# Tuning a nanobody against an Amycolatopsis CdiI-domain protein

The target was a CdiI immunity protein domain-containing protein from an unclassified Amycolatopsis, and the sequence used may represent one domain of it. The site was mostly helical, with adjoining loops, and mixed hydrophobic side chains with charged ones.

Target sequence: MPMSRHFEDFLTAYCAAEEDLTDTAKILRQHPDSELAQRVRAEIDTVISDRLLTLDDARRLMSRTFRTPAEAAEWLAARRVEWFGP

Starting nanobody (VHH): EVQLQESGGGLVQAGGSLRLSCAASGRTDSILTTGWFRQAPGKEREFVAEIIFSYGGTYYADSVKGRFTISRDNAKNTVYLQMNSLKPEDTAVYYCAAKVRGGGGRRYWGQGTQVTVSS

Backbone model:
């Protein structure tokens, strides 16, 4: 099952290589009940566990390059901990 | 491609108000976010405010929270920055910037509009 358009738009708007990801983490932690935070939280575990963030999607959506799908998933898992805690 | 044009800048006394406009043209249906940034002489460009088109969510720098309001008129493809209670520290060139679907997170920038707040 592919990532939702909402999650893809989130990656493009807030997780691209040119973004300061500490600002993204601040937005999500300061607004945990926002629609943005709720939708990201609702989908992110599936995106990680099912490896839905492909290498092509990382380049297309975020201008980020990973060597393997596992590296992309690990990258996203680290961001999840930063944004929402363990 | 998307093109952005700012307007509404000018000279205003401290405590006054201005409204900036960011008119978008081109691939406007692909815009995901539009934000405002500012750059004072000798300083780095800094974030001011942003609106997320799909949810209408808004985000502000701490320095402008409570004084500035970002909003959108979908029919006109225009995003506004209402600036109230202006301070001399708000003096800068204000730029709007947009992220679009398919852009890889790259921002498309306007040309800027000067805001000068006199004491």
């Amino acid at each position: 099952m592919p990532m939702s358009r909402h999650f893809e738009d989130f990656l493009t708007a807030y997780c691209a290589a040119e973004e300061d990801l500490t600002d993204t983490a601040k937005i999500l932690r300061q607004h945990p009940d926002s629609e943005l935070a709720q939708r990201v939280r609702a989908e992110i575990d599936t995106v990680i566990s099912d490896r839905l963030l492909t290498l092509d999607d990382a380049r297309r959506l975020m201008s980020r390059t990973f060597r393997t799908p596992a590296e992309a998933a690990e990258w996203l898992a680290a961001r999840r901990v930063e944004w929402f805690g363990p | 491609e998307v093109q952005l044009q700012e307007s509404g800048g000018g000279l205003v006394q401290a405590g006054g108000s201005l409204r900036l406009s960011c008119a978008a043209s081109g691939r406007t249906d692909s815009i995901l976010t539009t934000g405002w940034f500012r750059q004072a002489p000798g300083k780095e460009r800094e974030f001011v405010a942003e609106i997320i088109f799909s949810y209408g969510g808004t985000y502000y720098a701490d320095s402008v929270k409570g004084r500035f309001t970002i909003s959108r008129d979908n029919a006109k493809n225009t995003v506004y920055l209402q600036m109230n209670s202006l301070k001399p520290e708000d003096t800068a060139v204000y730029y709007c910037a947009a992220k679009v679907r398919g852009g890889g997170g790259r921002r498309y920038w306007g040309q800027g509009t000067q805001v000068t707040v006199s004491s």

Nothing here was measured: the structures were predicted, and each outcome was a computed judgement of the modelled interface. Residues are numbered sequentially along each chain, without an antibody numbering scheme. Each variant was made from the best design so far, the incumbent, and compared with it. Swaps always refer to the binder, and target residues are labelled as such.

## CDR3 and CDR1 around target D9

The CDR3 variant R101K/G104S ranked worse than the starting design. R101 had formed a salt bridge with target D9 while lying near the like charge of target R5, and the backbone of G104 had hydrogen-bonded to target S63. Lysine keeps the charge but lacks arginine's broad hydrogen-bonding group, and serine allows fewer backbone shapes than glycine. Either could have mattered, but the variant could not be placed reliably on the target, so its contacts were unknown.

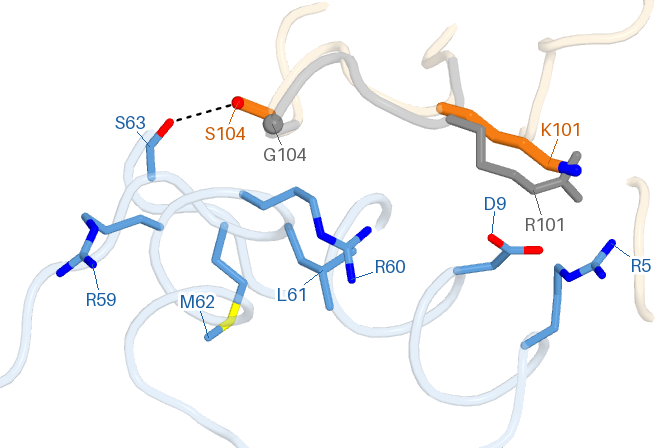
R101K and G104S near target R5, D9 and R59 through S63, with old side chains in gray, new ones in orange and target residues in blue. These views use one predicted model apiece and draw its polar contacts as dashes; the text counts only contacts that most of the models share.

With L32I in CDR1, the modelled interface improved, and this variant became the incumbent. Both isomers lay against target D9 and T12, and the gains appeared in CDR2: S54 now touched and hydrogen-bonded to target D9, and Y55 bonded to the backbone of target H6. Isoleucine branches closer to the backbone than leucine, which may have helped the neighbouring loop settle against the helix.

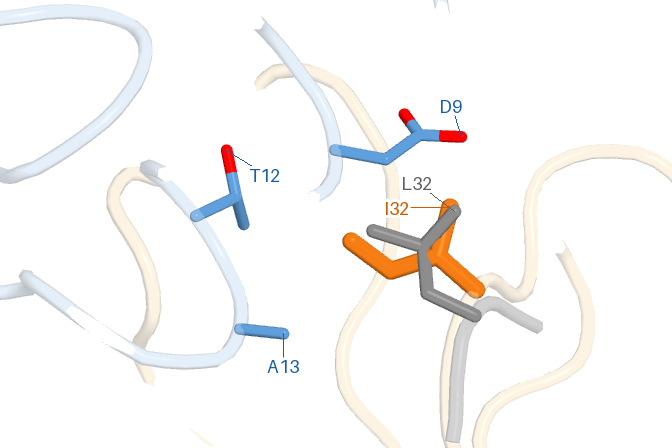
L32I beside target D9, T12 and A13.

## CDR2 on the helical face, with the flank of CDR3

Y55F/G105Y/R106K ranked far worse. Besides bonding to the backbone of target H6, Y55 had rested against target H6, E35, L36 and R39. In CDR3, G105 had skimmed target T12, A16, E18, E19 and L61, and R106 had just reached target E18. Phenylalanine lacks tyrosine's hydroxyl, and a ring at 105 may have crowded the loop, but with no dependable pose for the variant, neither idea could be checked.

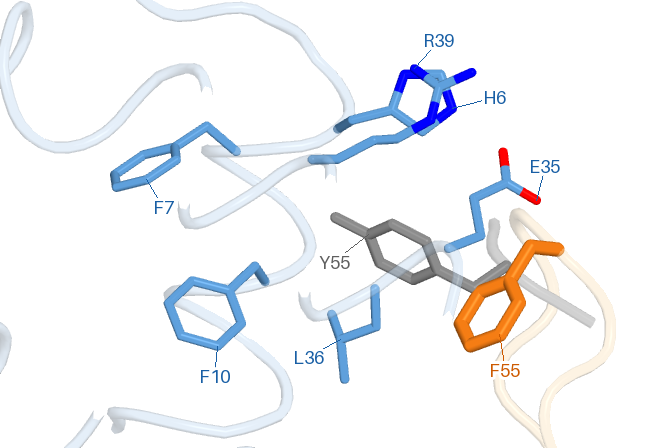
Y55F laid onto the earlier design's pose, among target H6, F7, F10, E35, L36 and R39.

Under Y55K/R107Y, the modelled interface deteriorated sharply. K55 kept only a glancing contact with target E35, giving up the ring's packing and its hydrogen bond. Y107 replaced the salt bridge to target E19 with a hydrogen bond and added a backbone bond to target E18. S54 also lost hold of target D9, and Y59 of target Y14. A flexible, charged chain was probably a poor substitute for a broad ring, although the lost salt bridge may have contributed too.

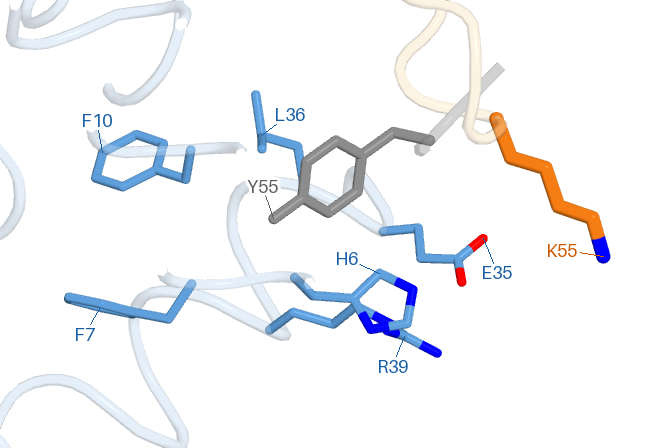
Y55K with target H6, F7, F10, E35, L36 and R39.

The CDR2 variant I52L/G56D/G57S ranked better, and all three swaps were carried forward. L52 leaned on target Y14 as isoleucine had. D56, like the glycine before it, had no stable partner, while S57 began to brush target L36. Nearby, S54 gained a backbone hydrogen bond to target H6. The loop may have adopted a better-fitting shape, but no single swap could be credited.

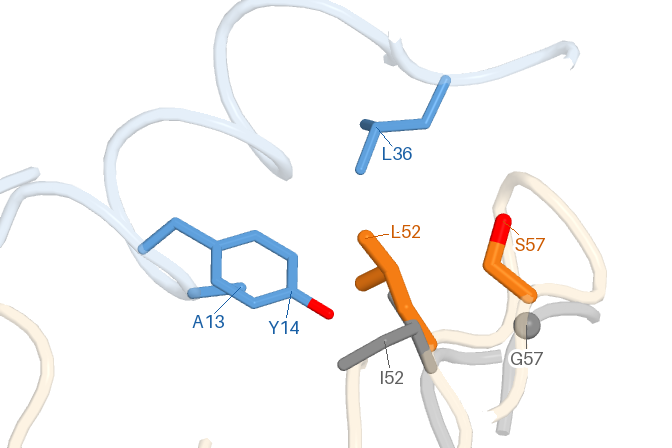
I52L and G57S near target A13, Y14 and L36.

R106Y, in CDR3, ranked below the new incumbent. Arginine had only grazed target E18, and tyrosine found no lasting contact. I32 gained packing with target A13 and Y55 a bond to the backbone of target F7, but S54 lost its packing with target D9, Y55 its contact with target F10, and K99 its bond to the backbone of target T12. Arginine may have helped through attraction to the acidic loop or by shaping CDR3.

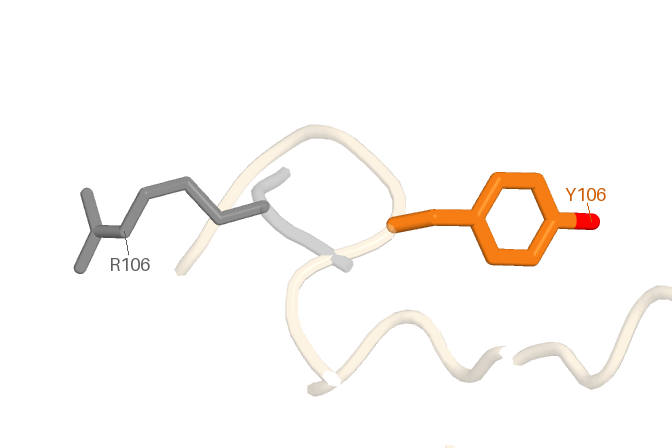
R106Y, with the old binder laid onto the new pose and no target residue close enough to draw.

L52F left the ranking essentially unchanged, so leucine stayed. Where leucine had contacted target Y14, the larger ring spread across target D9, F10, A13, Y14 and L36, and I32 picked up target A13. However, S54 lost its bond to target H6 and its bonding and packing with target D9. The added hydrophobic contact appeared to be offset by the polar contacts it displaced.

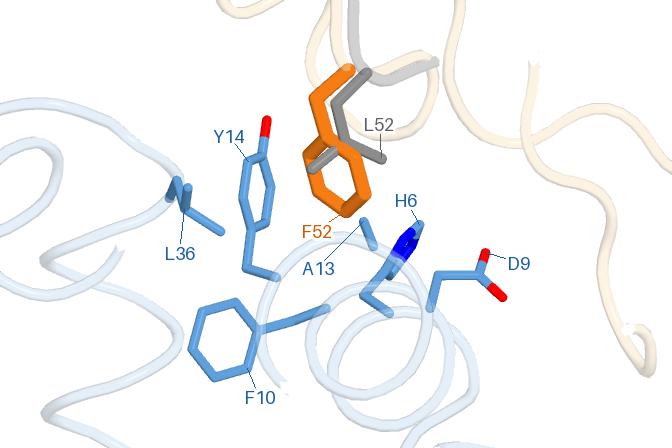
L52F among target H6, D9, F10, A13, Y14 and L36.

## Contacts across the three loops

Combining I32S/Y55L/K99E made the modelled interface far worse, and no trustworthy pose emerged. I32 had covered target D9 and T12, and Y55 had spanned target H6, F10, E35, L36 and R39. K99 had bonded to the backbone of target T12 and A13 and paired with target E19. Glutamate there would be expected to repel that acid and could not donate hydrogen bonds to backbone carbonyls. The other swaps removed bulk, however, so the charge reversal was only one plausible cause.

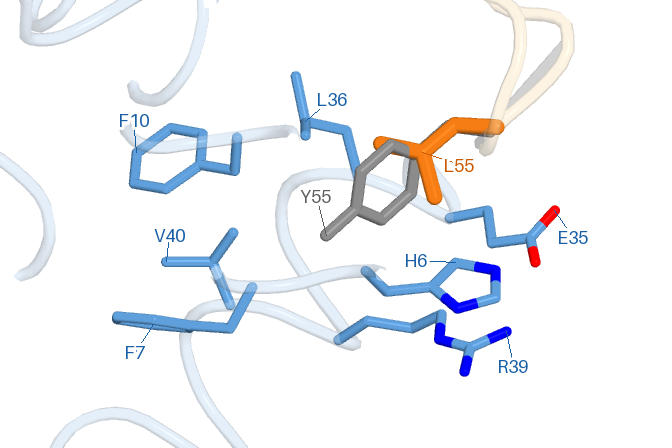
Y55L laid onto the earlier design's pose, with target H6, F7, F10, E35, L36, R39 and V40.

D29S/Y59T ranked better and took over as the incumbent. Position 29, in CDR1, had no persistent target contact before or after. In CDR2, the smaller T59 kept contact with target Y14 and I27 but no longer reached target H31. Meanwhile T33 came to rest on target A13, and S57 on target L36. Trimming the ring may have allowed closer seating, or removing a negative charge may have suited a site with several acids.

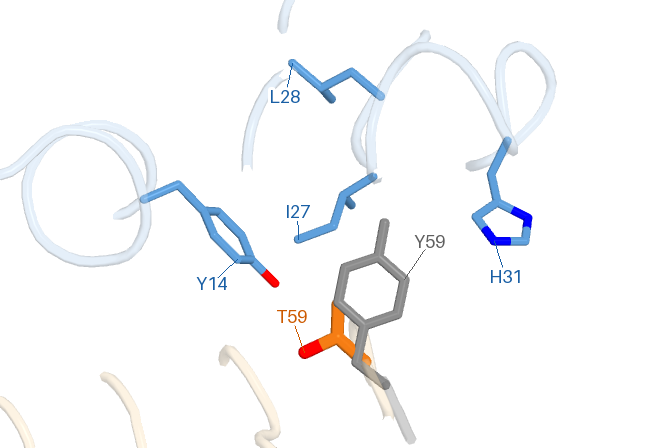
Y59T beside target Y14, I27, L28 and H31.

S54R/Y55M/G104R ranked far below the incumbent. R54 formed a salt bridge with target D9, but gave up serine's hydrogen bonds to target H6 and D9 and brought a positive charge near target R5. M55 covered much of tyrosine's patch, though without target F10 or the bond to the target H6 backbone. R104 kept the backbone bond to target S63 but lost the one to target R60, and L52 slipped off target A13. The new salt bridge evidently did not compensate for the combined changes.

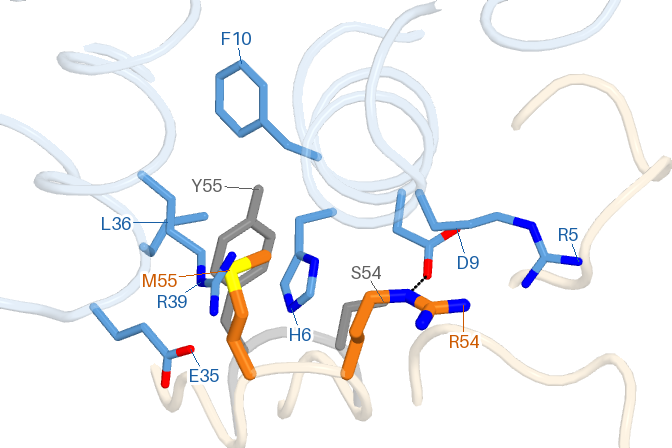
S54R and Y55M near target R5, H6, D9, F10, E35, L36 and R39.

When I32L restored the starting CDR1 residue, the modelled interface deteriorated. Leucine still sat against target D9 and T12, yet S54 lost its bond and packing with target H6, and Y55 lost target F10. Tested alone in both directions, isoleucine ranked higher each time, apparently through its influence on CDR2.

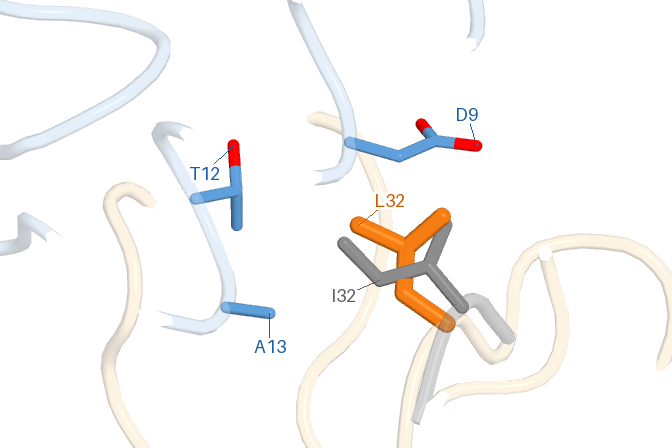
I32L beside target D9, T12 and A13.

S57T improved the modelled interface and was kept. Serine had packed against target L36, whereas threonine only brushed target Y14 and L36, and R107 lost a salt bridge to target E18. These contacts did not explain the gain.

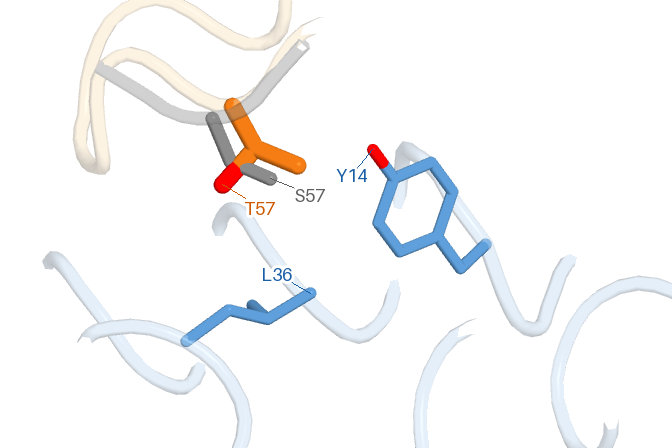
S57T near target Y14 and L36.

## CDR3 at the target's loops, and CDR2 beside target Y14

The single swap K99R ranked worse. Arginine reproduced lysine's bonds to the backbone of target T12 and A13, its packing with target A13 and its salt bridge with target E19. The visible loss was T33's contact with target A13. The bulkier charged group may have nudged that neighbour away, suggesting that size mattered here as well as charge.

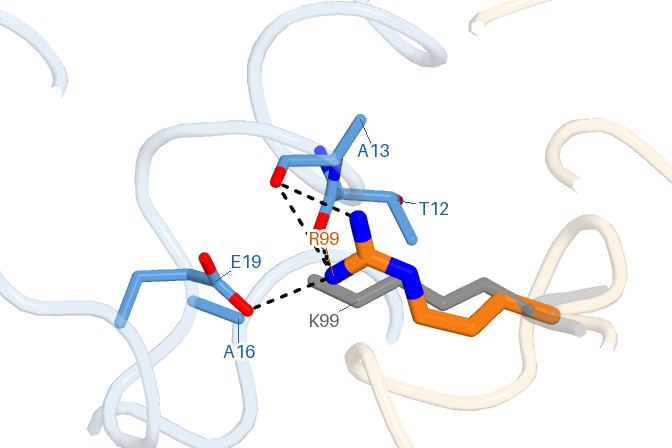
K99R with target T12, A13, A16 and E19.

L52I/T59N/G104T brought a large deterioration. I52 retained contact with target A13 and Y14, while N59 exchanged packing against target I27 for a hydrogen bond to target Y14. T104 kept glycine's backbone bonds and added contacts with target R60 and S63. K99 also gained packing with target T12, and R107 regained its bridge to target E18, but S54 came away from target H6. The CDR2 losses may have outweighed these gains, or threonine may have strained CDR3.

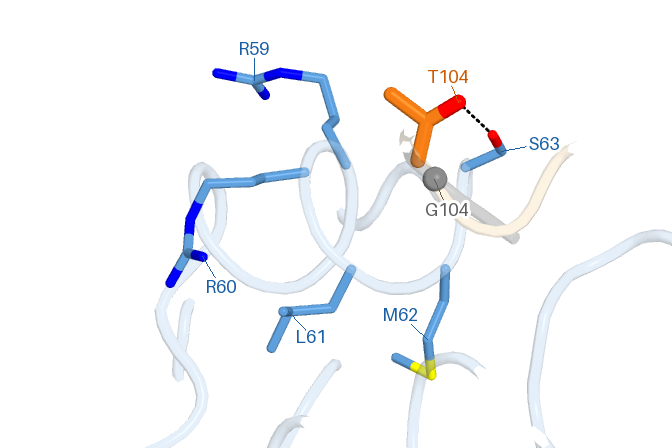
G104T alongside target R59, R60, L61, M62 and S63.

K99A/G105T ranked far worse. A99 still touched target A13 but could supply neither lysine's hydrogen bonds nor its salt bridge. T105 pressed against target E18, where glycine had made only light contact. The whole pose shifted, separating L52 from target A13 and Y55 from target F10, and breaking the G104 backbone bond with target R60. Losing the lysine, enlarging the glycine, or both could have moved the binder.

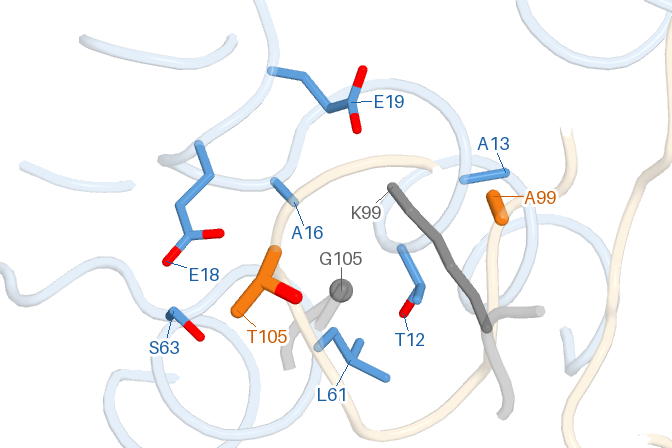
K99A and G105T among target T12, A13, A16, E18, E19, L61 and S63.

With E50T/R106K, the modelled interface became much worse. Position 50, in CDR2, grazed target Y14 before and after. K106 stayed lightly in touch with target E18 and also brushed target S63, while S54 lost its packing with target D9. Such small changes did not account for so large a drop.

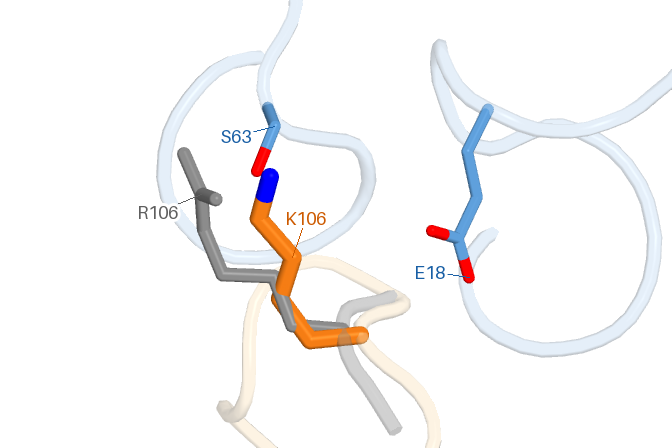
R106K near target E18 and S63.

## The interface as a whole

The best design was the incumbent established by S57T. Relative to the start it carried D29S/L32I/I52L/G56D/G57T/Y59T. It ranked far better than the starting nanobody, and its interface was predicted with confidence.

Final sequence: EVQLQESGGGLVQAGGSLRLSCAASGRTSSIITTGWFRQAPGKEREFVAEILFSYDTTTYADSVKGRFTISRDNAKNTVYLQMNSLKPEDTAVYYCAAKVRGGGGRRYWGQGTQVTVSS

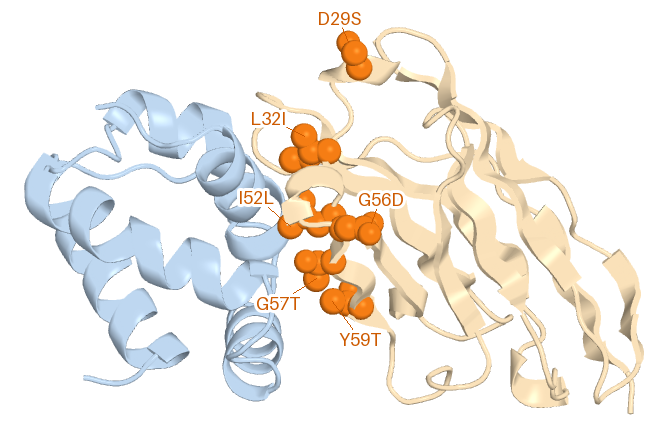
The whole final complex, with the target in pale blue, the binder in pale orange and side chains that differ from the start as orange spheres.

On the helical face, the predictions favored isoleucine at binder position 32 against target D9 and T12, T33 on target A13, and leucine at 52 over target A13 and Y14, where phenylalanine did about as well. They favored a small hydrogen-bonding serine at 54 for target H6 and D9, and tyrosine at 55 across target H6, F10, L36 and R39. Threonine was preferred to serine at 57. T59 met target I27, and framework D62, which was never varied, paired with target K26.

In CDR3, the predictions favored the starting residues: K99 for the target T12 and A13 backbone and for target E19, R107 also for target E19, R101 for target D9, and R106 near target E18. Glycines remained at 104 and 105, with G104 bonding through its backbone to target R60 and S63.

Single swaps argued against leucine at 32, arginine at 99 and tyrosine at 106. Evidence from combined swaps was less specific, but it argued against replacing Y55, enlarging S54 or those CDR3 glycines, removing the positive charge at 99 or 107, and changing E50 together with R106. Overall, the modelled interface favored modest reshaping of CDR1 and CDR2 around an intact, positively charged CDR3.